Nanobody variants against the GSKIP domain-containing protein of Giardia intestinalis

Target sequence: MLMVAEELEYIRSRSAAGDFELIDVLDHNSTEATFTLRLHGVLFTVHLSEAGFKVLSPPEHATQIGYPTIEGLLMSQSQQFTDDFFAQVCSKLESGSKTS

Starting nanobody, numbered sequentially along the chain: EVQLVESGGGVVQPGRSLRLSCAASGFTISDDEMHWVRQAPGKGLEWIGNINPKGGKNWNPSLKSLVTISRDDSTNTLYLQMNSLRAEDTAIYYCARLLLVPKSDVYWGKGTLVTVSS

Computed backbone of the complex, before any changes:
């Protein structure tokens, strides 16, 4: 079952971590949400529903299929996001952060 | 105490499949973002993929068709299924727990070695 509020909270945490800038949540209810985010200077309007995450605008980025995760959507739209996502995970591991 | 213990590595022939396990203790595996990462000899770390608390999965695009990540909450264990292994998949494979809130700690194990050789 899609948990829109939990997905929005995850998106807020991802924005706080610096992956992208969440700008506004335009509309949401129990089954869907529309929000805007900025990634590398480009403003995306994204719709979340049972079909997943879709880009609504800008038109050159609009998607025909929904992606199951916000990260998957953004990786499909931006090689730079993909590279930064990898570096974020891998650089924390290489820095010798606390381990078991 | 948080611990992550990878297992299931070994020597396998090209074209075979291998399933790696990561037994977690000290936290509930479904509460956090869990990752698989590998390091080939003489190379930097390479991200394989993750599973988030919501159960959503993401993969390195170059590896997506060859790997499957799953989690068993009843045994608190993360899995990596790798198919059609090639010599370039030879690496130490690590599981990692990533906390997303700013400046959160990351935890990872000692890794498990996979050698793909004929």
């Amino acid at each position: 079952m899609l948990m829109v509020a939990e997905e929005l909270e995850y998106i807020r945490s991802r924005s706080a971590a610096g992956d992208f800038e969440l700008i506004d949540v335009l509309d949401h209810n129990s089954t869907e949400a529309t929000f805007t985010l900025r990634l590398h200077g480009v403003l995306f309007t994204v719709h979340l529903s049972e079909a997943g995450f879709k880009v609504l605008s800008p038109p050159e980025h609009a998607t025909q299929i929904g992606y199951p995760t916000i990260e998957g959507l953004l990786m499909s739209q931006s090689q730079q996001f993909t590279d930064d996502f990898f570096a974020q995970v891998c650089s924390k591991l290489e820095s010798g952060s606390k381990t078991s | 105490e948080v611990q992550l213990v990878e297992s299931g590595g070994g020597v396998v022939q090209p074209g075979r499949s291998l399933r790696l396990s990561c037994a977690a203790s000290g936290f509930t595996i479904s509460d956090d973002e869990m990752h698989w990462v590998r390091q080939a000899p003489g190379k930097g770390l390479e991200w394989i993929g993750n599973i988030n608390p919501k159960g959503g999965k993401n993969w390195n695009p170059s590896l997506k068709s060859l790997v499957t990540i799953s989690r068993d909450d009843s045994t608190n264990t993360l899995y990596l299924q790798m198919n059609s292994l090639r010599a370039e998949d030879t690496a130490i494979y690590y599981c990692a727990r990533l906390l997303l809130v700013p400046k959160s700690d990351v935890y990872w194990g000692k890794g498990t070695l996979v050698t793909v050789s004929s």

The binding outcomes here are computed from predicted structures, and neither is measured.

The first variant changes Asn52 to Asp, Lys54 to Asn, Lys57 to Ile and Lys103 to Gly. For binding to the target, this is predicted to be detrimental. Originally, Asn52 in CDR2 rests against target Tyr10, and Lys54 forms a salt bridge with target Glu6. The variant cannot be placed reliably, perhaps because a more negative loop suits this acidic patch poorly. The start remains the parent sequence.

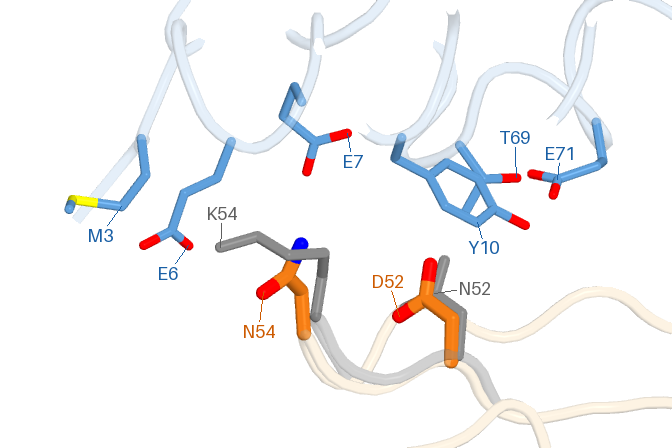
Lys54 to Asn and Asn52 to Asp, overlaid on the earlier pose, with old side chains gray, new ones orange, and target residues including Glu6, Glu7 and Tyr10 blue. Dashes in these pictures mark polar contacts in a single prediction; the text follows the consensus of the predictions, so the two can differ.

Mutating Glu33 to Leu, Asn52 to Val, Ser104 to Trp and Val106 to Leu renders the binder less potent in the prediction. Glu33 in CDR1 bonds to target Tyr10 and Arg14, which leucine's side chain cannot do, while Ser104 and Val106 in CDR3 meet target Lys92. No dependable pose emerges to show which change matters, and none is kept.

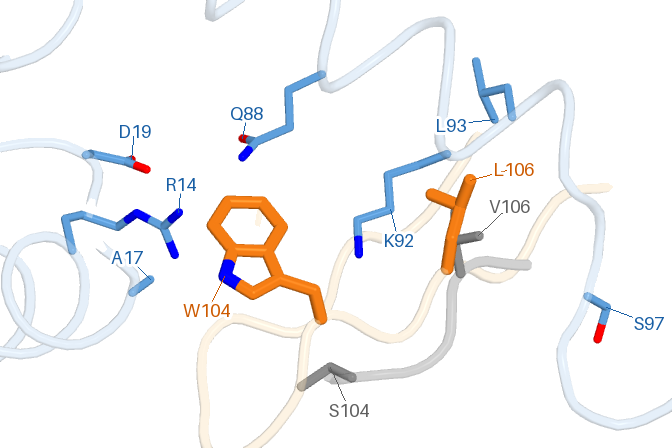
Val106 to Leu and Ser104 to Trp near target Gln88, Lys92 and Leu93.

As far as predicted binding goes, changing Leu99 to Glu and Lys103 to Gly in CDR3 is strongly beneficial. Neither original residue holds a steady contact, whereas Glu99 hydrogen-bonds through its backbone to target Lys92. Elsewhere, binder Lys54 gains a salt bridge with target Glu7, and binder Glu33 loses both its pairing with target Arg14 and its unfavorable closeness to Glu71. Gly103 makes no lasting contact, so the pair may work by letting the loop settle differently. This becomes the parent sequence.

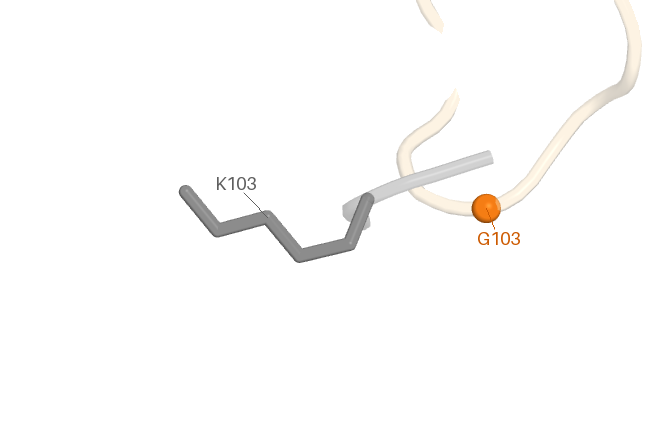
Lys103 to Gly, with no target residue near enough to draw.

From what the model says, mutating Pro102 to Val and Tyr107 to Ser likely diminishes binding greatly. In CDR3, Pro102 lies against target Ala16 and Ala17, and Tyr107 against target Thr99. Valine loses the alanine contacts and serine only grazes the target, suggesting that proline's rigidity, tyrosine's bulk or both are useful. The parent sequence stays.

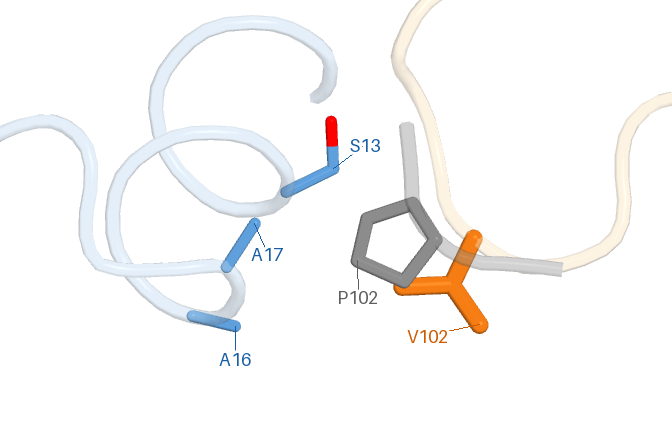
Pro102 to Val beside target Ser13, Ala16 and Ala17.

For binding to the target, changing Lys54 to Tyr and Ser104 to Asp is predicted to be strongly detrimental. Tyr54 leans on target Glu6 but cannot replace the salt bridge to Glu7. Asp104 loses serine's hydrogen bond to target Lys92 and hardly meets it, a reminder that opposite charges do not automatically pair. Both are dropped.

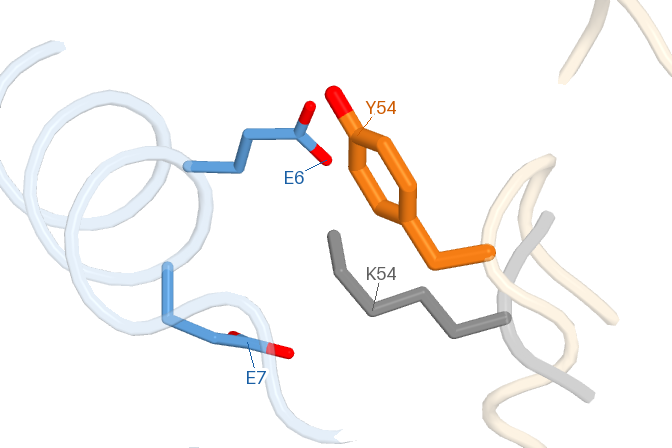
Lys54 to Tyr beside target Glu6 and Glu7.

Mutating Leu100 to Lys and Val101 to Glu is expected to render the binder far less potent. In the parent sequence, Leu100 nestles among target Arg14, Phe85, Gln88 and Val89, while Val101 covers target Tyr10, Ser13 and Arg14. Burying charges against these helices is probably costly. The variant has no reliable pose and is discarded.

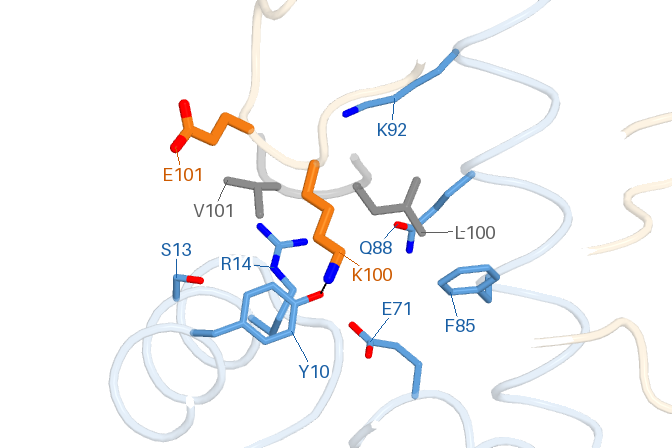
Leu100 to Lys and Val101 to Glu among target Tyr10, Arg14, Phe85 and Lys92.

As far as modelled binding goes, changing Asn58 to Leu and Val101 to Glu is strongly detrimental. Asn58 in CDR2 hydrogen-bonds to target Thr69 and the backbone of Gly72. Leucine is similar in size but lacks the amide for those bonds, and Glu101 again puts charge at a packing position. Either could explain why the binder's placement becomes uncertain, and neither is kept.

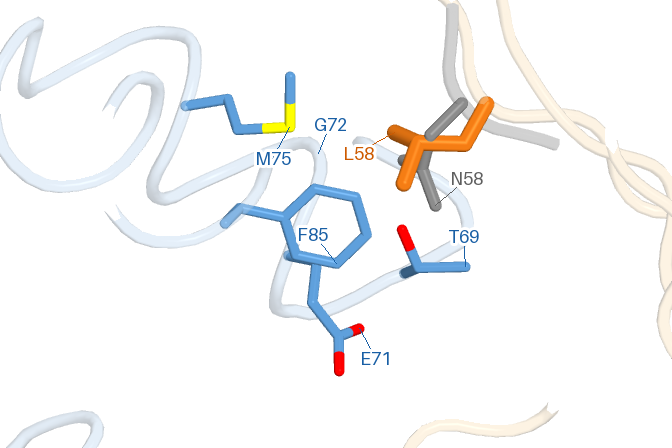
Asn58 to Leu near target Thr69, Gly72 and Met75.

From what the model says, mutating Gly56 to Ala and Leu98 to Ile likely diminishes binding. Ala56 in CDR2 gains contact with target Pro68, but Ile98 in CDR3 loses target Val89 while keeping Lys92 and Leu93. Binder Ser104 and Trp108 also lose hydrogen bonds. Isoleucine branches nearer the backbone, which may fit this helix less well. The parent sequence is unchanged.

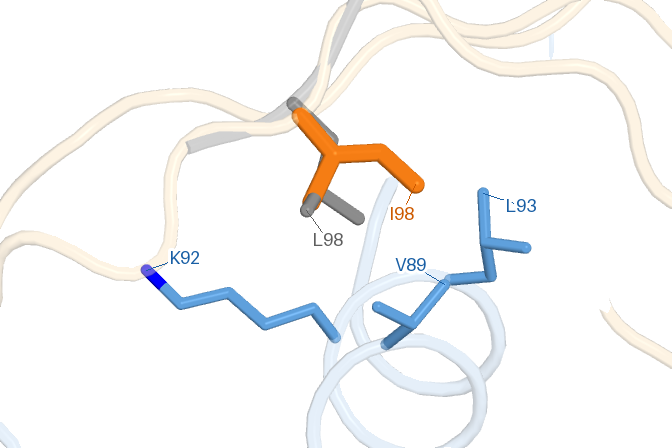
Leu98 to Ile beside target Val89, Lys92 and Leu93.

For predicted binding, changing Asn58 to His, Leu100 to Asn, Ser104 to Ala and Tyr107 to Phe is strongly detrimental. The set replaces two side chains that hydrogen-bond to the target, at binder positions 58 and 104, and puts a polar amide where leucine meets target Phe85 and Val89. Without a trustworthy pose, these remain possible causes only. The variant is set aside.

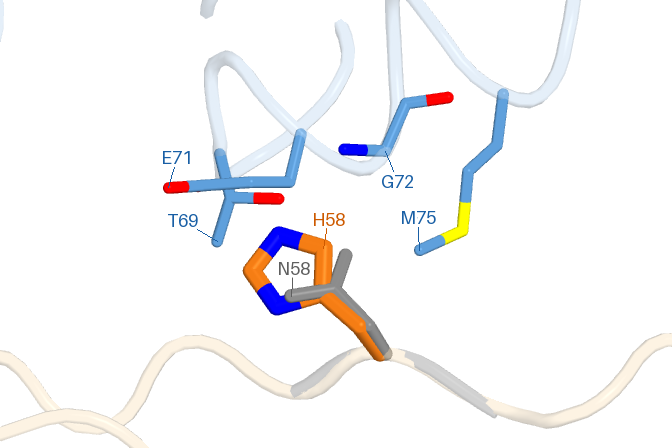
Asn58 to His, overlaid on the earlier pose, near target Thr69, Gly72 and Met75.

Mutating Lys54 to Asn, Glu99 to Asp, Val101 to Gly and Asp105 to Gly renders the binder far less potent in the model. It removes the charge that pairs with target Glu7 and the side chain that covers target Tyr10, Ser13 and Arg14. The added glycines may also loosen CDR3. No pose is convincing, and the parent sequence stands.

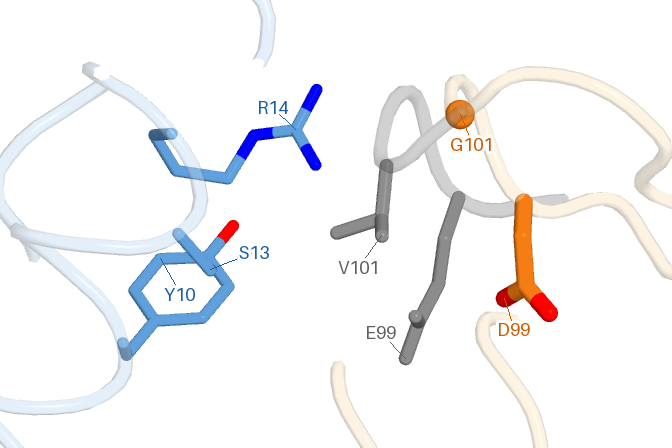
Val101 to Gly and Glu99 to Asp near target Tyr10, Ser13 and Arg14.

As far as computed binding goes, changing Lys54 to Tyr and Tyr107 to His is detrimental. Tyr54 trades the salt bridge with target Glu7 for a hydrogen bond to Glu6, and binder Glu33 again approaches the like charge of target Glu71. Since His107 preserves the contact with target Thr99, the lost positive charge seems the likelier cause. Neither mutation is retained.

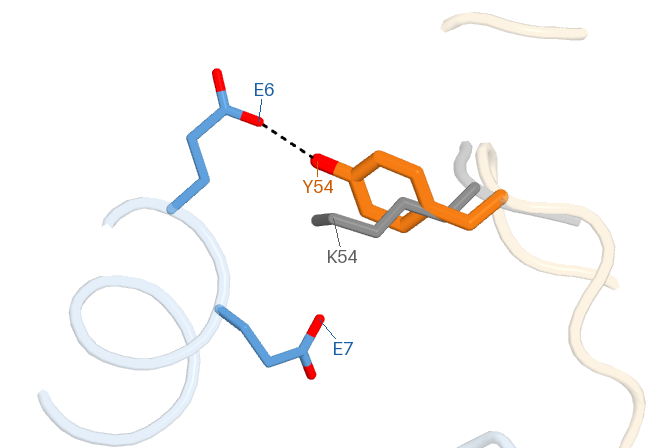
Lys54 to Tyr with target Glu6 and Glu7.

From what the model says, mutating Glu33 to Asp, Lys54 to Arg, Trp59 to Tyr and Val106 to Thr likely enhances binding. Arg54 keeps the salt bridge to target Glu7 and spreads across Glu6, Glu7 and Tyr10. Thr106, shaped much like valine, retains contact with target Lys92, Leu93 and Gly96 and adds a backbone-to-backbone hydrogen bond with Ser97. Asp33 and Tyr59 make no steady contacts, though their contribution cannot be excluded. All four enter the parent sequence.

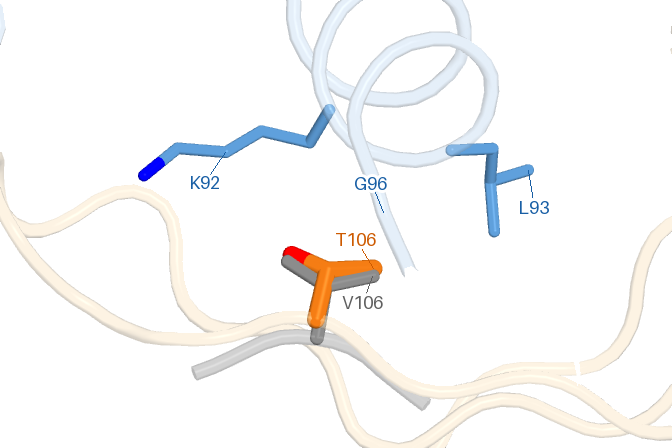
Val106 to Thr beside target Lys92, Leu93 and Gly96.

For binding to the target, changing Asn52 to Asp, Arg54 to Asn, Lys57 to Ile and Thr106 to Val is predicted to be strongly detrimental. The short, neutral Asn54 scarcely reaches target Glu7, and Val106 lacks the backbone bond to target Ser97. Two separate parts of the interface thus appear to weaken together, and the variant is dropped.

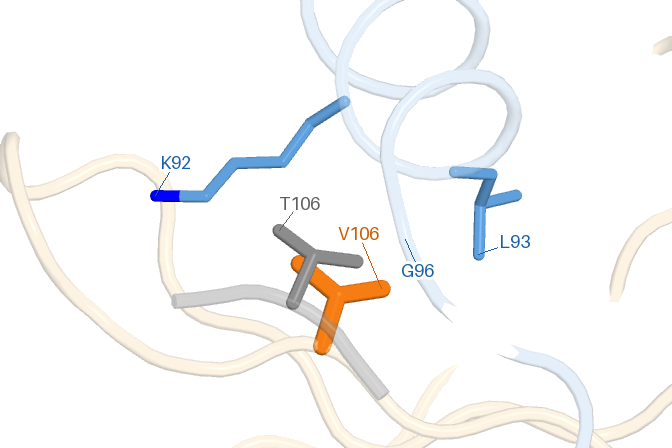
Thr106 to Val beside target Lys92, Leu93 and Gly96.

Mutating Asn52 to Asp and Glu99 to Arg is expected to render the binder far less potent. Asp52 brings negative charge close to target Glu7, and binder Arg54 loses its packing against target Glu6 and Tyr10. Arg99, like the glutamate in this parent sequence, only brushes target Lys92, but now shares its charge. Repulsion at either site is plausible, and neither mutation is kept.

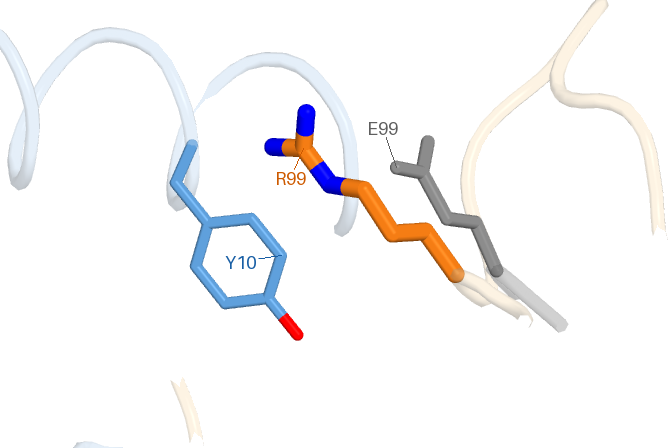
Glu99 to Arg near target Tyr10.

As far as predicted binding goes, changing Asn58 to Lys and Leu100 to Ile is strongly detrimental. Lysine may be too long to reproduce the hydrogen bonds to target Thr69 and Gly72, and isoleucine may fit poorly against target Phe85 and Val89. The pose is too uncertain to tell, and the parent sequence stays.

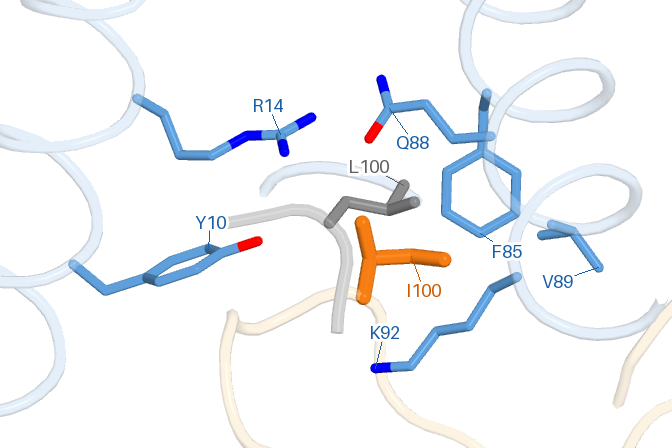
Leu100 to Ile among target Arg14, Phe85, Gln88 and Val89.

From what the model says, mutating Arg54 to Asn, Lys57 to Thr, Val101 to Pro and Thr106 to Val likely diminishes binding greatly. Asn54 offers target Glu7 a hydrogen bond in place of a salt bridge. Pro101 keeps the backbone bond to target Lys92 but leaves Ser13 and Arg14, and Val106 gives up the bond to target Ser97. These losses probably add up, and the variant is discarded.

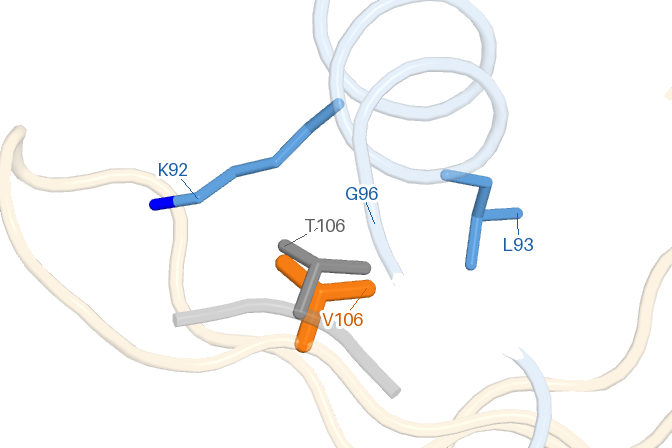
Thr106 to Val with target Lys92, Leu93 and Gly96.

The best design overall, predicted to bind far better than the start, carries Glu33 to Asp, Lys54 to Arg, Trp59 to Tyr, Leu99 to Glu, Lys103 to Gly and Val106 to Thr.

Final sequence: EVQLVESGGGVVQPGRSLRLSCAASGFTISDDDMHWVRQAPGKGLEWIGNINPRGGKNYNPSLKSLVTISRDDSTNTLYLQMNSLRAEDTAIYYCARLELVPGSDTYWGKGTLVTVSS

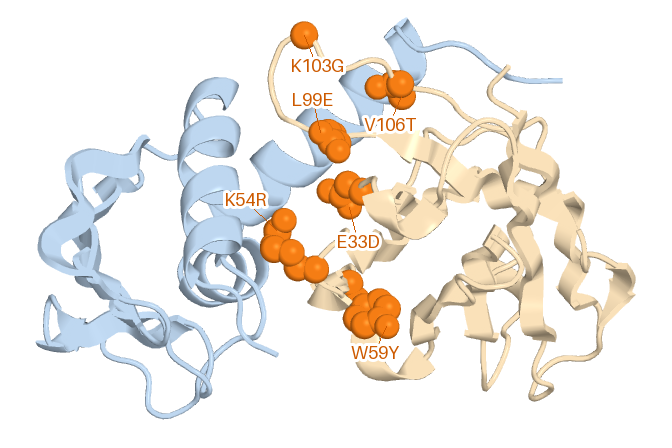
The final complex, with the target pale blue, the binder pale orange and side chains that differ from the start as orange spheres.

Because every variant combines mutations, the preferences at single positions are inferences. The predictions favor a CDR3 with closely fitting nonpolar side chains against the target's helices: Leu98, Leu100, Val101 and Pro102. They favor Glu99 and Gly103 as a pair, with Ser104 hydrogen-bonding to target Lys92, and Thr106 and Tyr107 lying along the target's tail around Ser97. In CDR2, they favor a long, positive side chain at position 54 facing target Glu7, and the small amide of Asn58 at target Thr69 and Gly72. Framework residues Val37, Leu45, Trp47 and Trp108, never varied here, supply hydrophobic contact around target Phe85, Phe86 and Leu93.

On the binder, the predictions disfavor neutralizing position 54, placing an acid at 52, replacing Asn58, introducing charge at 100 or 101, and removing the side chain at 101. Even leucine to isoleucine at 98 or 100 appears only in poorer variants, so shape seems to matter alongside hydrophobicity.